# Single-residue variants of a minibinder against a Nocardioides 2'-5' RNA ligase

The starting design is a 91-residue minibinder that lays its β-strands against a 2'-5' RNA ligase from Nocardioides. All structures and binding outcomes here are computational estimates, and none has been measured.

Target sequence: MAHNGTMDVRIPVQRSAQAGEHFAVLLHLDDPAEQRVHRIWDALDDHGTRPVRWSHGPEYRPHVTLAIARAFDLEHVETVLDPVLSRARGLAVDLTAVGFFVSDKAPAFLAVSPTVDLVTLHRDVHAALDAEPAQVHGNWDYYRPGTWLPHCTLAMDADTPGTVTSAVGSVDDLPIRATVSAVRLEPVPAQLLRPGHSRGGEPQHRAGPQHRRLRRRFLVGDQR

Starting design: MVLKEKKGNFKVEVDKVEDSYYLVTVTYDGKVLRFALRKSMDGEPYNGLVFFSKLKKDGDIMAVLLEKIDENTFDLHVEFKGEEETFEIKL

Backbone model:
């Protein structure tokens, strides 16, 4: 198979050179909500903004990421997580707003409303991963409890944020009432994880009217 | 309830959900926008400022900019139909 070469069977060259495989813990949406996000992605295309699926391929689905880390044996991690993840189906993951991370590329997303059940599930996932230090390492800090911002990605580069909000408004109105339909622990090739996360261009606080310029950059229809 | 305040036609409510997570609800004349506020932005790959621009009804869009001022203090800048207000959120 394409991913595992010849197992040589105990020591594939690929695995002996790696420190473990990247994986993501993903929540998938119910079918109606997923279809609405797909229509939003189509509208982004029509408005000239590349939806996130362009960089990941046609089988890429809308989702909410709970964690990204590395592991030596993903089947073991699945077994460890199963008790926690079995409680995820049916949880609310309502998509309530269009958001942007303040950075050079201003990635665009649909914000997820934080419920007690969702936040608790997220914390329990990380507790289970932290209990496996021999298997799991390199857990990404910005998905950890307290830092994690639950979201469903729309675009990795929203250079014109007003176009994104116009595209969403042309298809649907928010909120999208969504529930978790499935949980997946999926391997992620390292090259797909690298360059999309800009740290942003404005890390420092600026005095004076800086908030007005930030508002202008992100307000719908404001090109001035 | 961490905050329940009105300025002009805006009402902002901030409710604690769990440890470091809060639900922000902005209301204007029956229109509602909701999003998460998290206490920590340390290690944030996106530099911690989160902009939510939402709710298209009657053709207008409510815009929100969340700005971190210090460890426990945020400014919430809201705009709708040309009206602007700023709310201070202290956690």
């Amino acid at each position: 198979m394409a991913h595992n070469g010849t197992m040589d069977v105990r020591i594939p060259v690929q695995r002996s050179a790696q420190a473990g495989e990247h994986f993501a813990v993903l929540l998938h949406l119910d079918d109606p909500a997923e279809q609405r996000v797909h229509r939003i992605w189509d509208a982004l295309d029509d408005h000239g903004t590349r939806p996130v699926r362009w960089s990941h391929g046609p089988e890429y689905r809308p989702h909410v990421t709970l964690a990204i880390a590395r592991a030596f044996d993903l089947e073991h991690v699945e077994t460890v997580l199963d008790p926690v993840l079995s409680r995820a189906r049916g949880l609310a993951v309502d998509l309530t707003a269009v958001g942007f991370f303040v950075s050079d590329k201003a990635p665009a997303f649909l914000a997820v409303s934080p419920t007690v059940d969702l936040v608790t599930l997220h914390r329990d996932v990380h507790a289970a991963l932290d209990a496996e230090p021999a298997q799991v390492h390199g857990n990404w800090d910005y998905y950890r409890p307290g830092t994690w911002l639950p979201h469903c990605t729309l675009a990795m580069d929203a250079d014109t944020p007003g176009t994104v909000t116009s595209a969403v408004g042309s298809v649907d109105d928010l909120p999208i009432r969504a529930t978790v339909s499935a949980v997946r622990l999926e391997p992620v090739p390292a090259q797909l994880l690298r360059p999309g996360h800009s740290r942003g261009g404005e890390p420092q606080h600026r005095a004076g009217p800086q908030h007005r310029r930030l508002r202008r950059r992100f307000l719908v229809g404001d090109q001035r | 309830m961490v905050l329940k305040e009105k300025k002009g036609n805006f009402k902002v409510e901030v409710d604690k959900v769990e440890d470091s997570y809060y639900l922000v609800t902005v209301t204007y004349d029956g229109k509602v926008l909701r999003f998460a506020l998290r206490k920590s932005m340390d290690g944030e790959p996106y530099n911690g400022l989160v902009f939510f621009s939402k709710l298209k009804k009657d053709g207008d869009i409510m815009a929100v900019l969340l700005e971190k001022i210090d460890e426990n203090t945020f400014d919430l800048h809201v705009e709708f139909k040309g009206e602007e207000e700023t709310f201070e959120i202290k956690l």

Binder residues Val17, Tyr21, Leu23 and Ala36 cover a target patch formed by Pro114 to Val116, Val119, Gly146 and Trp148. Binder Glu18, Lys54 and Glu84 form salt bridges with target Arg123, Asp173 and Arg215, respectively. Throughout, residues numbered up to 91 are the binder's, and those with higher numbers are the target's.

## Serine 40 to arginine

Ser40 lies in a loop and only grazes target Gly146 and Thr147. With arginine here, the binder is predicted to bind better, and this variant becomes the running best. Arg40 hydrogen-bonds to the Pro145 backbone, rests against Gly146 and makes a main-chain hydrogen bond with it, which probably secures the two loops together.

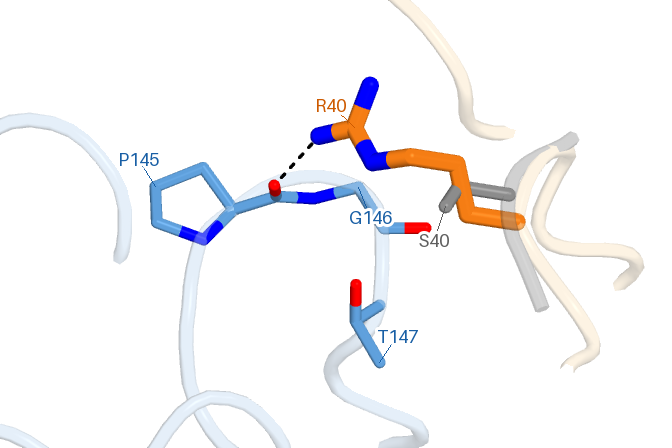
Serine 40 to arginine, with the old side chain in gray, the new one in orange, and target Pro145, Gly146 and Thr147 in blue. Dashes in these pictures mark polar contacts in a single prediction; some don't hold up in repeat predictions, and the text doesn't count them.

## Arginine 38 to valine

Arg38, on strand 4, hydrogen-bonds to the target's Thr147 backbone and lies against Thr147, Trp148 and Leu149. Given valine, the model expects improved binding, and the change is kept. Val38 gives up the hydrogen bond but retains the packing and adds Gly146. A compact, strand-favoring side chain may fit this loop better than a long, charged one.

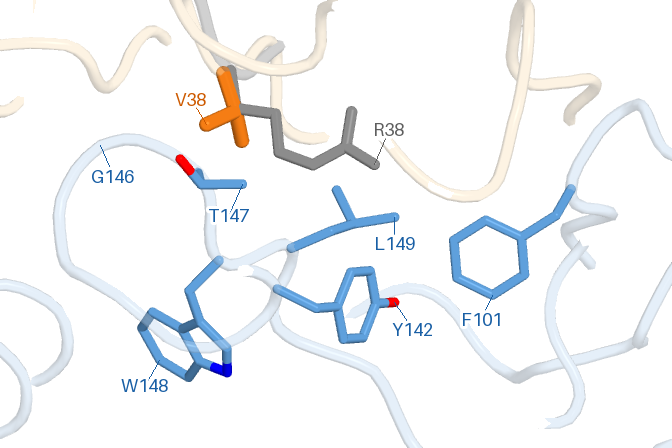
Arginine 38 to valine, beside target Gly146 to Leu149.

## Leucine 23 to isoleucine

Leu23, on strand 3, rests on target Pro114. The predicted effect of isoleucine is unfavorable for binding, so leucine stays. Ile23 still meets Pro114, and the contacts do not explain the loss.

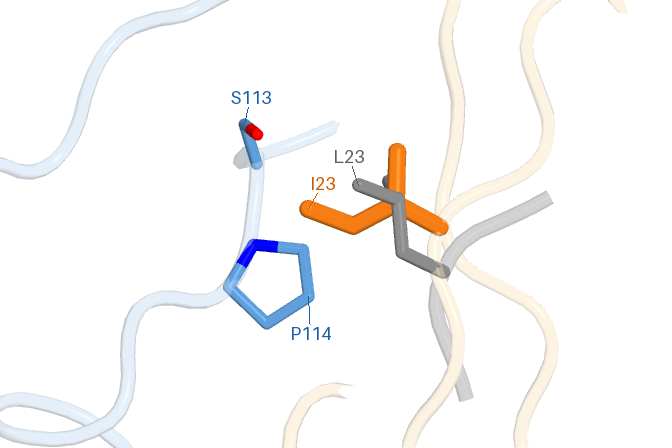
Leucine 23 to isoleucine, with target Ser113 and Pro114.

## Arginine 40 to asparagine

Arg40 engages target Pro145 and Gly146. With asparagine, computed binding stays about where it was, and arginine is retained. Asn40 loses the bond to Pro145 but keeps the main-chain bond to Gly146. Serine lacks that main-chain bond, suggesting that it matters more than the positive charge.

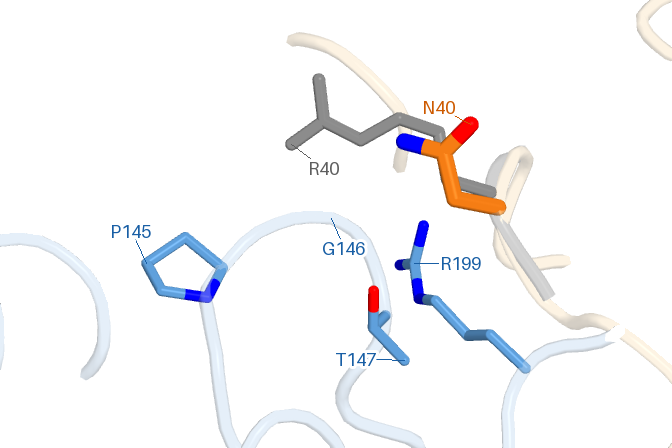
Arginine 40 to asparagine, with target Pro145 to Thr147 and Arg199.

## Histidine 77 to aspartate

In the running best, His77 on strand 7 has no lasting contact with the target. Aspartate is predicted to be roughly neutral for binding and is not adopted. Asp77 only brushes His211, consistent with a peripheral position.

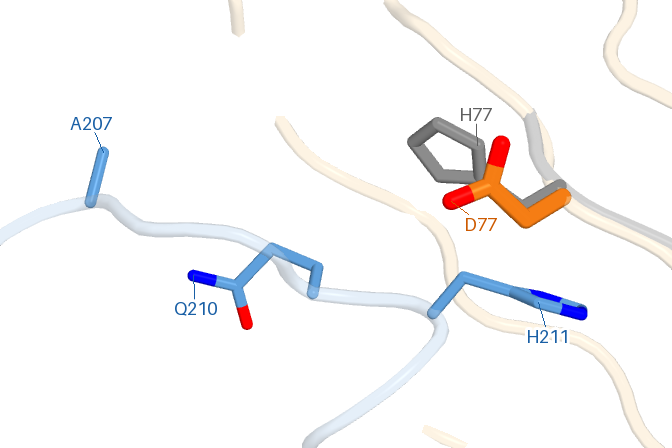
Histidine 77 to aspartate, near target Ala207, Gln210 and His211.

## Leucine 65 to proline

Leu65, on strand 6, makes glancing contact with target Val102. In the modelled complex, the proline variant binds far less favorably than the running best and is set aside. Pro65 makes no stable contact, the binder shifts, and the main-chain bond between Arg40 and Gly146 disappears. Proline lacks an amide hydrogen and restricts the backbone, so it probably distorts the sheet.

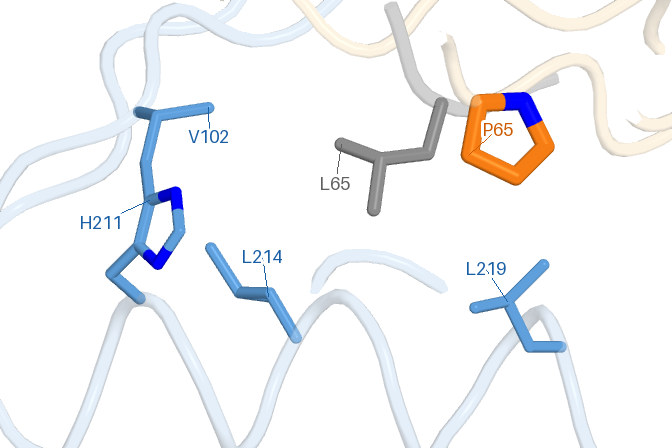
Leucine 65 to proline, with target Val102, His211, Leu214 and Leu219.

## Glutamate 67 to phenylalanine

Glu67, also on strand 6, has no consistent partner on the target. With phenylalanine, the binder is predicted to bind about as well as before, and glutamate stays. The ring reaches Leu214, but this added hydrophobic contact appears to contribute little.

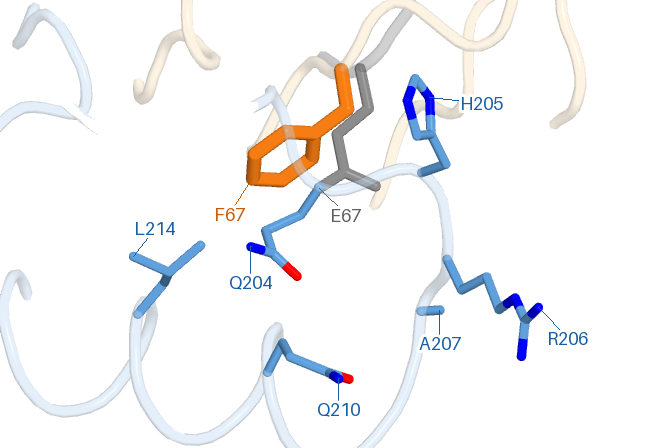
Glutamate 67 to phenylalanine, near target Arg206, Gln210 and Leu214.

## Leucine 33 to valine

Leu33, on strand 4, sits against target Ala97. Given valine, the model expects diminished binding, and the change is dropped. Val33 scarcely reaches Ala97, suggesting that leucine's extra length is needed to meet this target strand.

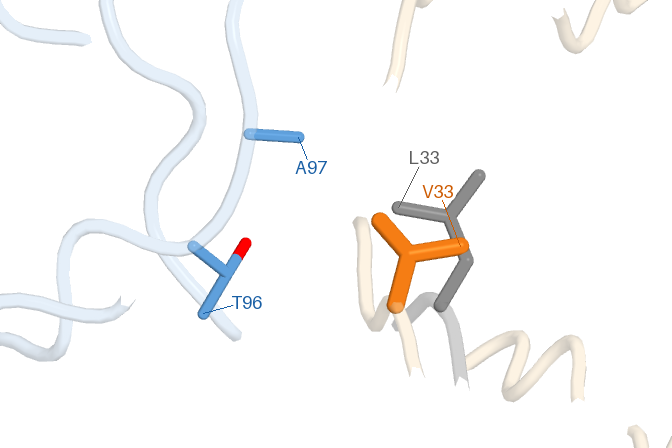
Leucine 33 to valine, with target Thr96 and Ala97.

## Phenylalanine 51 to aspartate

Phe51, on strand 5, covers Ala97, Gly99, Phe109 and Ala111 on the target's strands. The computed effect of aspartate is unfavorable, so phenylalanine remains. The binder repositions, leaving Asp51 with only a faint contact to Leu174. A small, charged group is probably a poor substitute for a ring on this nonpolar surface.

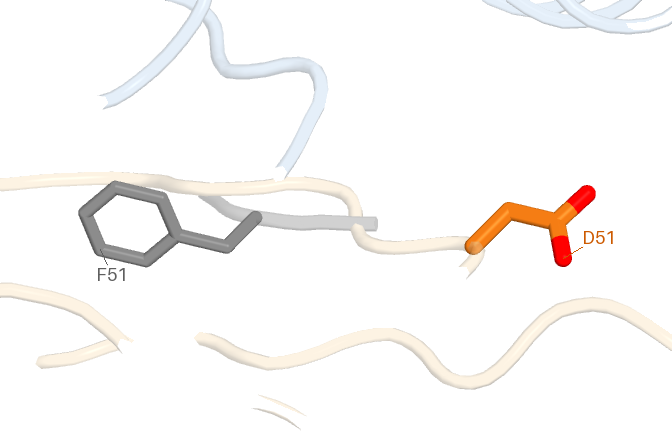
Phenylalanine 51 to aspartate, with the old binder overlaid on the new pose and no target residue near enough to draw.

## Valine 17 to tyrosine

Val17, on strand 2, nestles against target Pro114, Thr115 and Val116. With tyrosine, predicted binding gets much worse, and valine is retained. Tyr17 touches the same residues, while the salt bridge between Lys54 and Asp173 is lost elsewhere. The ring may be too bulky, although the local contacts do not account for so large a loss.

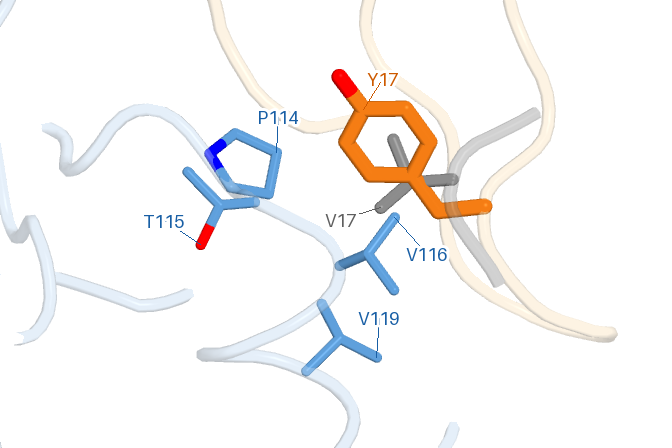
Valine 17 to tyrosine, with target Pro114 to Val116 and Val119.

## Methionine 62 to isoleucine

Met62, on strand 6, makes no persistent target contact. Isoleucine is computed to be about neutral for binding and is not carried forward. Ile62 likewise stays off the target, and a new contact between Leu55 and Val168 brings no evident benefit.

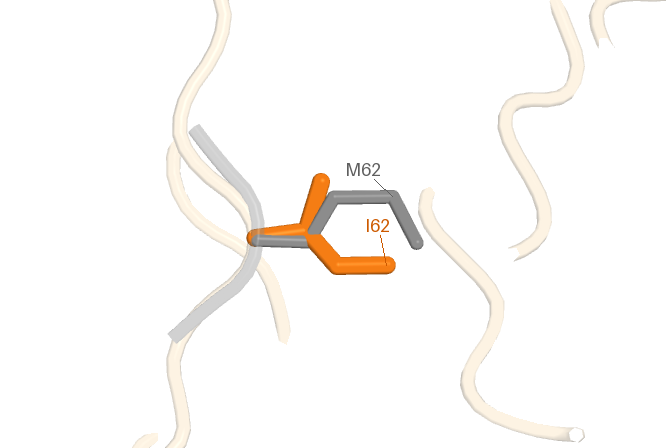
Methionine 62 to isoleucine, with no target residue near enough to draw.

## Leucine 49 to alanine

Leu49, on strand 5, lies against target Phe101, Phe109 and Leu149. In the modelled complex, the alanine variant binds more favorably than the running best and replaces it. Ala49 contacts Val102 instead, and the strand pairs differently with the target. Main-chain bonds from Gly48 to Val102 and from Val50 to Phe100 are lost, while Phe51 gains one to Phe100 and packs against Phe100 and Arg215. The smaller side chain may let the strand settle into a more favorable register.

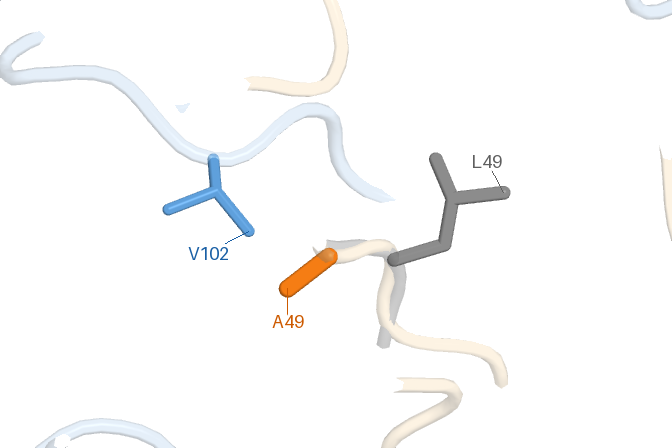
Leucine 49 to alanine, near target Val102, with the old binder overlaid on the new pose.

## Phenylalanine 51 to tyrosine

Phe51 now pairs with the backbone of target Phe100 and contacts Phe100, Leu214, Arg215 and Phe218. With tyrosine, the binder is predicted to bind worse, so the running best stands. The binder shifts, Tyr51 lies on Phe109 and Ala111, and Val50 again pairs with Phe100, while Tyr46 loses its hydrogen bonds to Thr147 and Leu149. Together with the aspartate variant, this suggests that position 51 tolerates polar groups poorly, even on an aromatic ring.

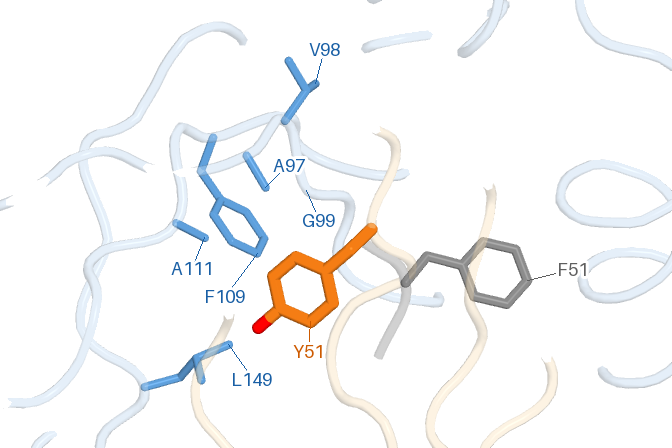
Phenylalanine 51 to tyrosine, near target Ala97 to Gly99, Phe109 and Ala111, with the old binder overlaid on the new pose.

## Tyrosine 21 to asparagine

Tyr21, on strand 3, contacts target Val119, Gly146 and Trp148 and hydrogen-bonds to the backbones of Gly146 and Trp148. Given asparagine, the model expects greatly diminished binding, and tyrosine stays. Asn21 retains only the Val119 contact, and Phe51 loses its hold on Phe100. Asparagine is probably too short to bridge the target's helix and loop as tyrosine does.

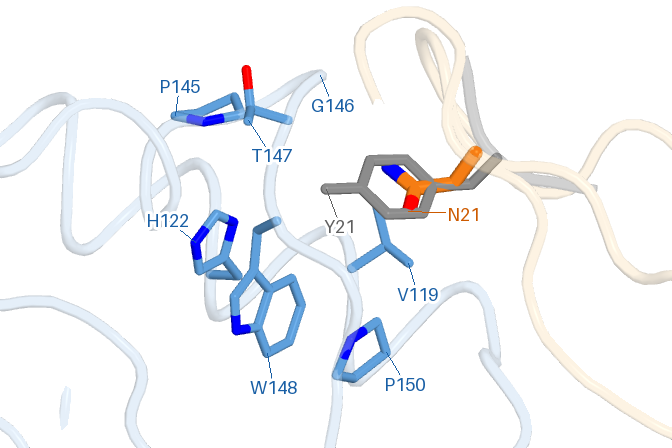
Tyrosine 21 to asparagine, with target Val119, Gly146 and Trp148.

## Glycine 48 to lysine

Gly48, in the loop before strand 5, has no sustained target contact in the running best. The predicted effect of lysine is essentially neutral, and glycine is retained. Lys48 only skims Glu202, apparently too loosely for their opposite charges to help.

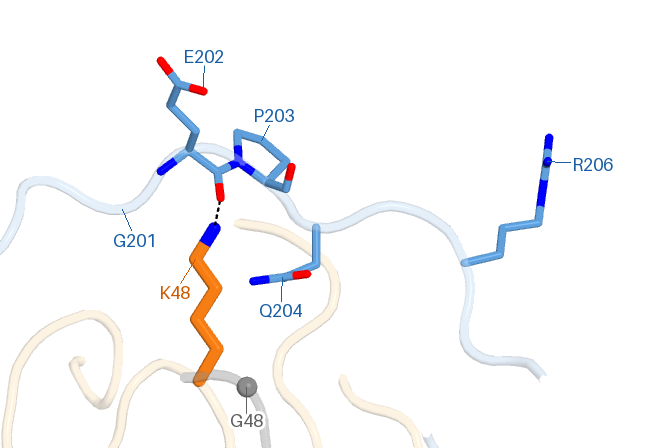
Glycine 48 to lysine, near target Glu202, Gln204 and Arg206.

## Serine 40 to arginine, arginine 38 to valine and leucine 49 to alanine together

The best design of the series carries these three changes. Its interface is modelled with confidence, and it is predicted to bind far better than the starting design.

Final design: MVLKEKKGNFKVEVDKVEDSYYLVTVTYDGKVLRFALVKRMDGEPYNGAVFFSKLKKDGDIMAVLLEKIDENTFDLHVEFKGEEETFEIKL

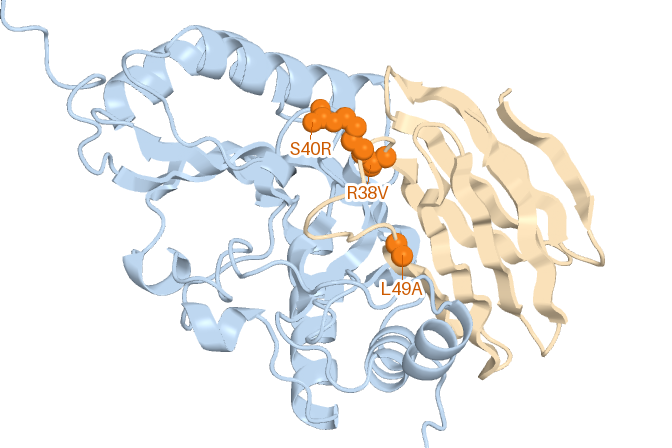
The final complex, with the target in pale blue, the binder in pale orange, and side chains that differ from the start as orange spheres.

Around target Pro114, the predictions favor a compact valine at binder position 17 and leucine at 23. Along the target's Gly146 to Leu149 loop, they favor tyrosine at 21 for both packing and hydrogen bonding, a small hydrophobic residue at 38, and a residue at 40 that supports main-chain bonding to Gly146, as arginine and asparagine both do. Near the target's strands, they favor leucine's reach at 33, a small alanine at 49 and a nonpolar phenylalanine at 51, whose backbone pairs with Phe100.

The changes tried at 48, 62, 67 and 77 make little computed difference. The predictions argue against a bulky ring at 17, β-branching at 23, shorter side chains at 21 or 33, polar groups at 51, and proline within the strand at 65.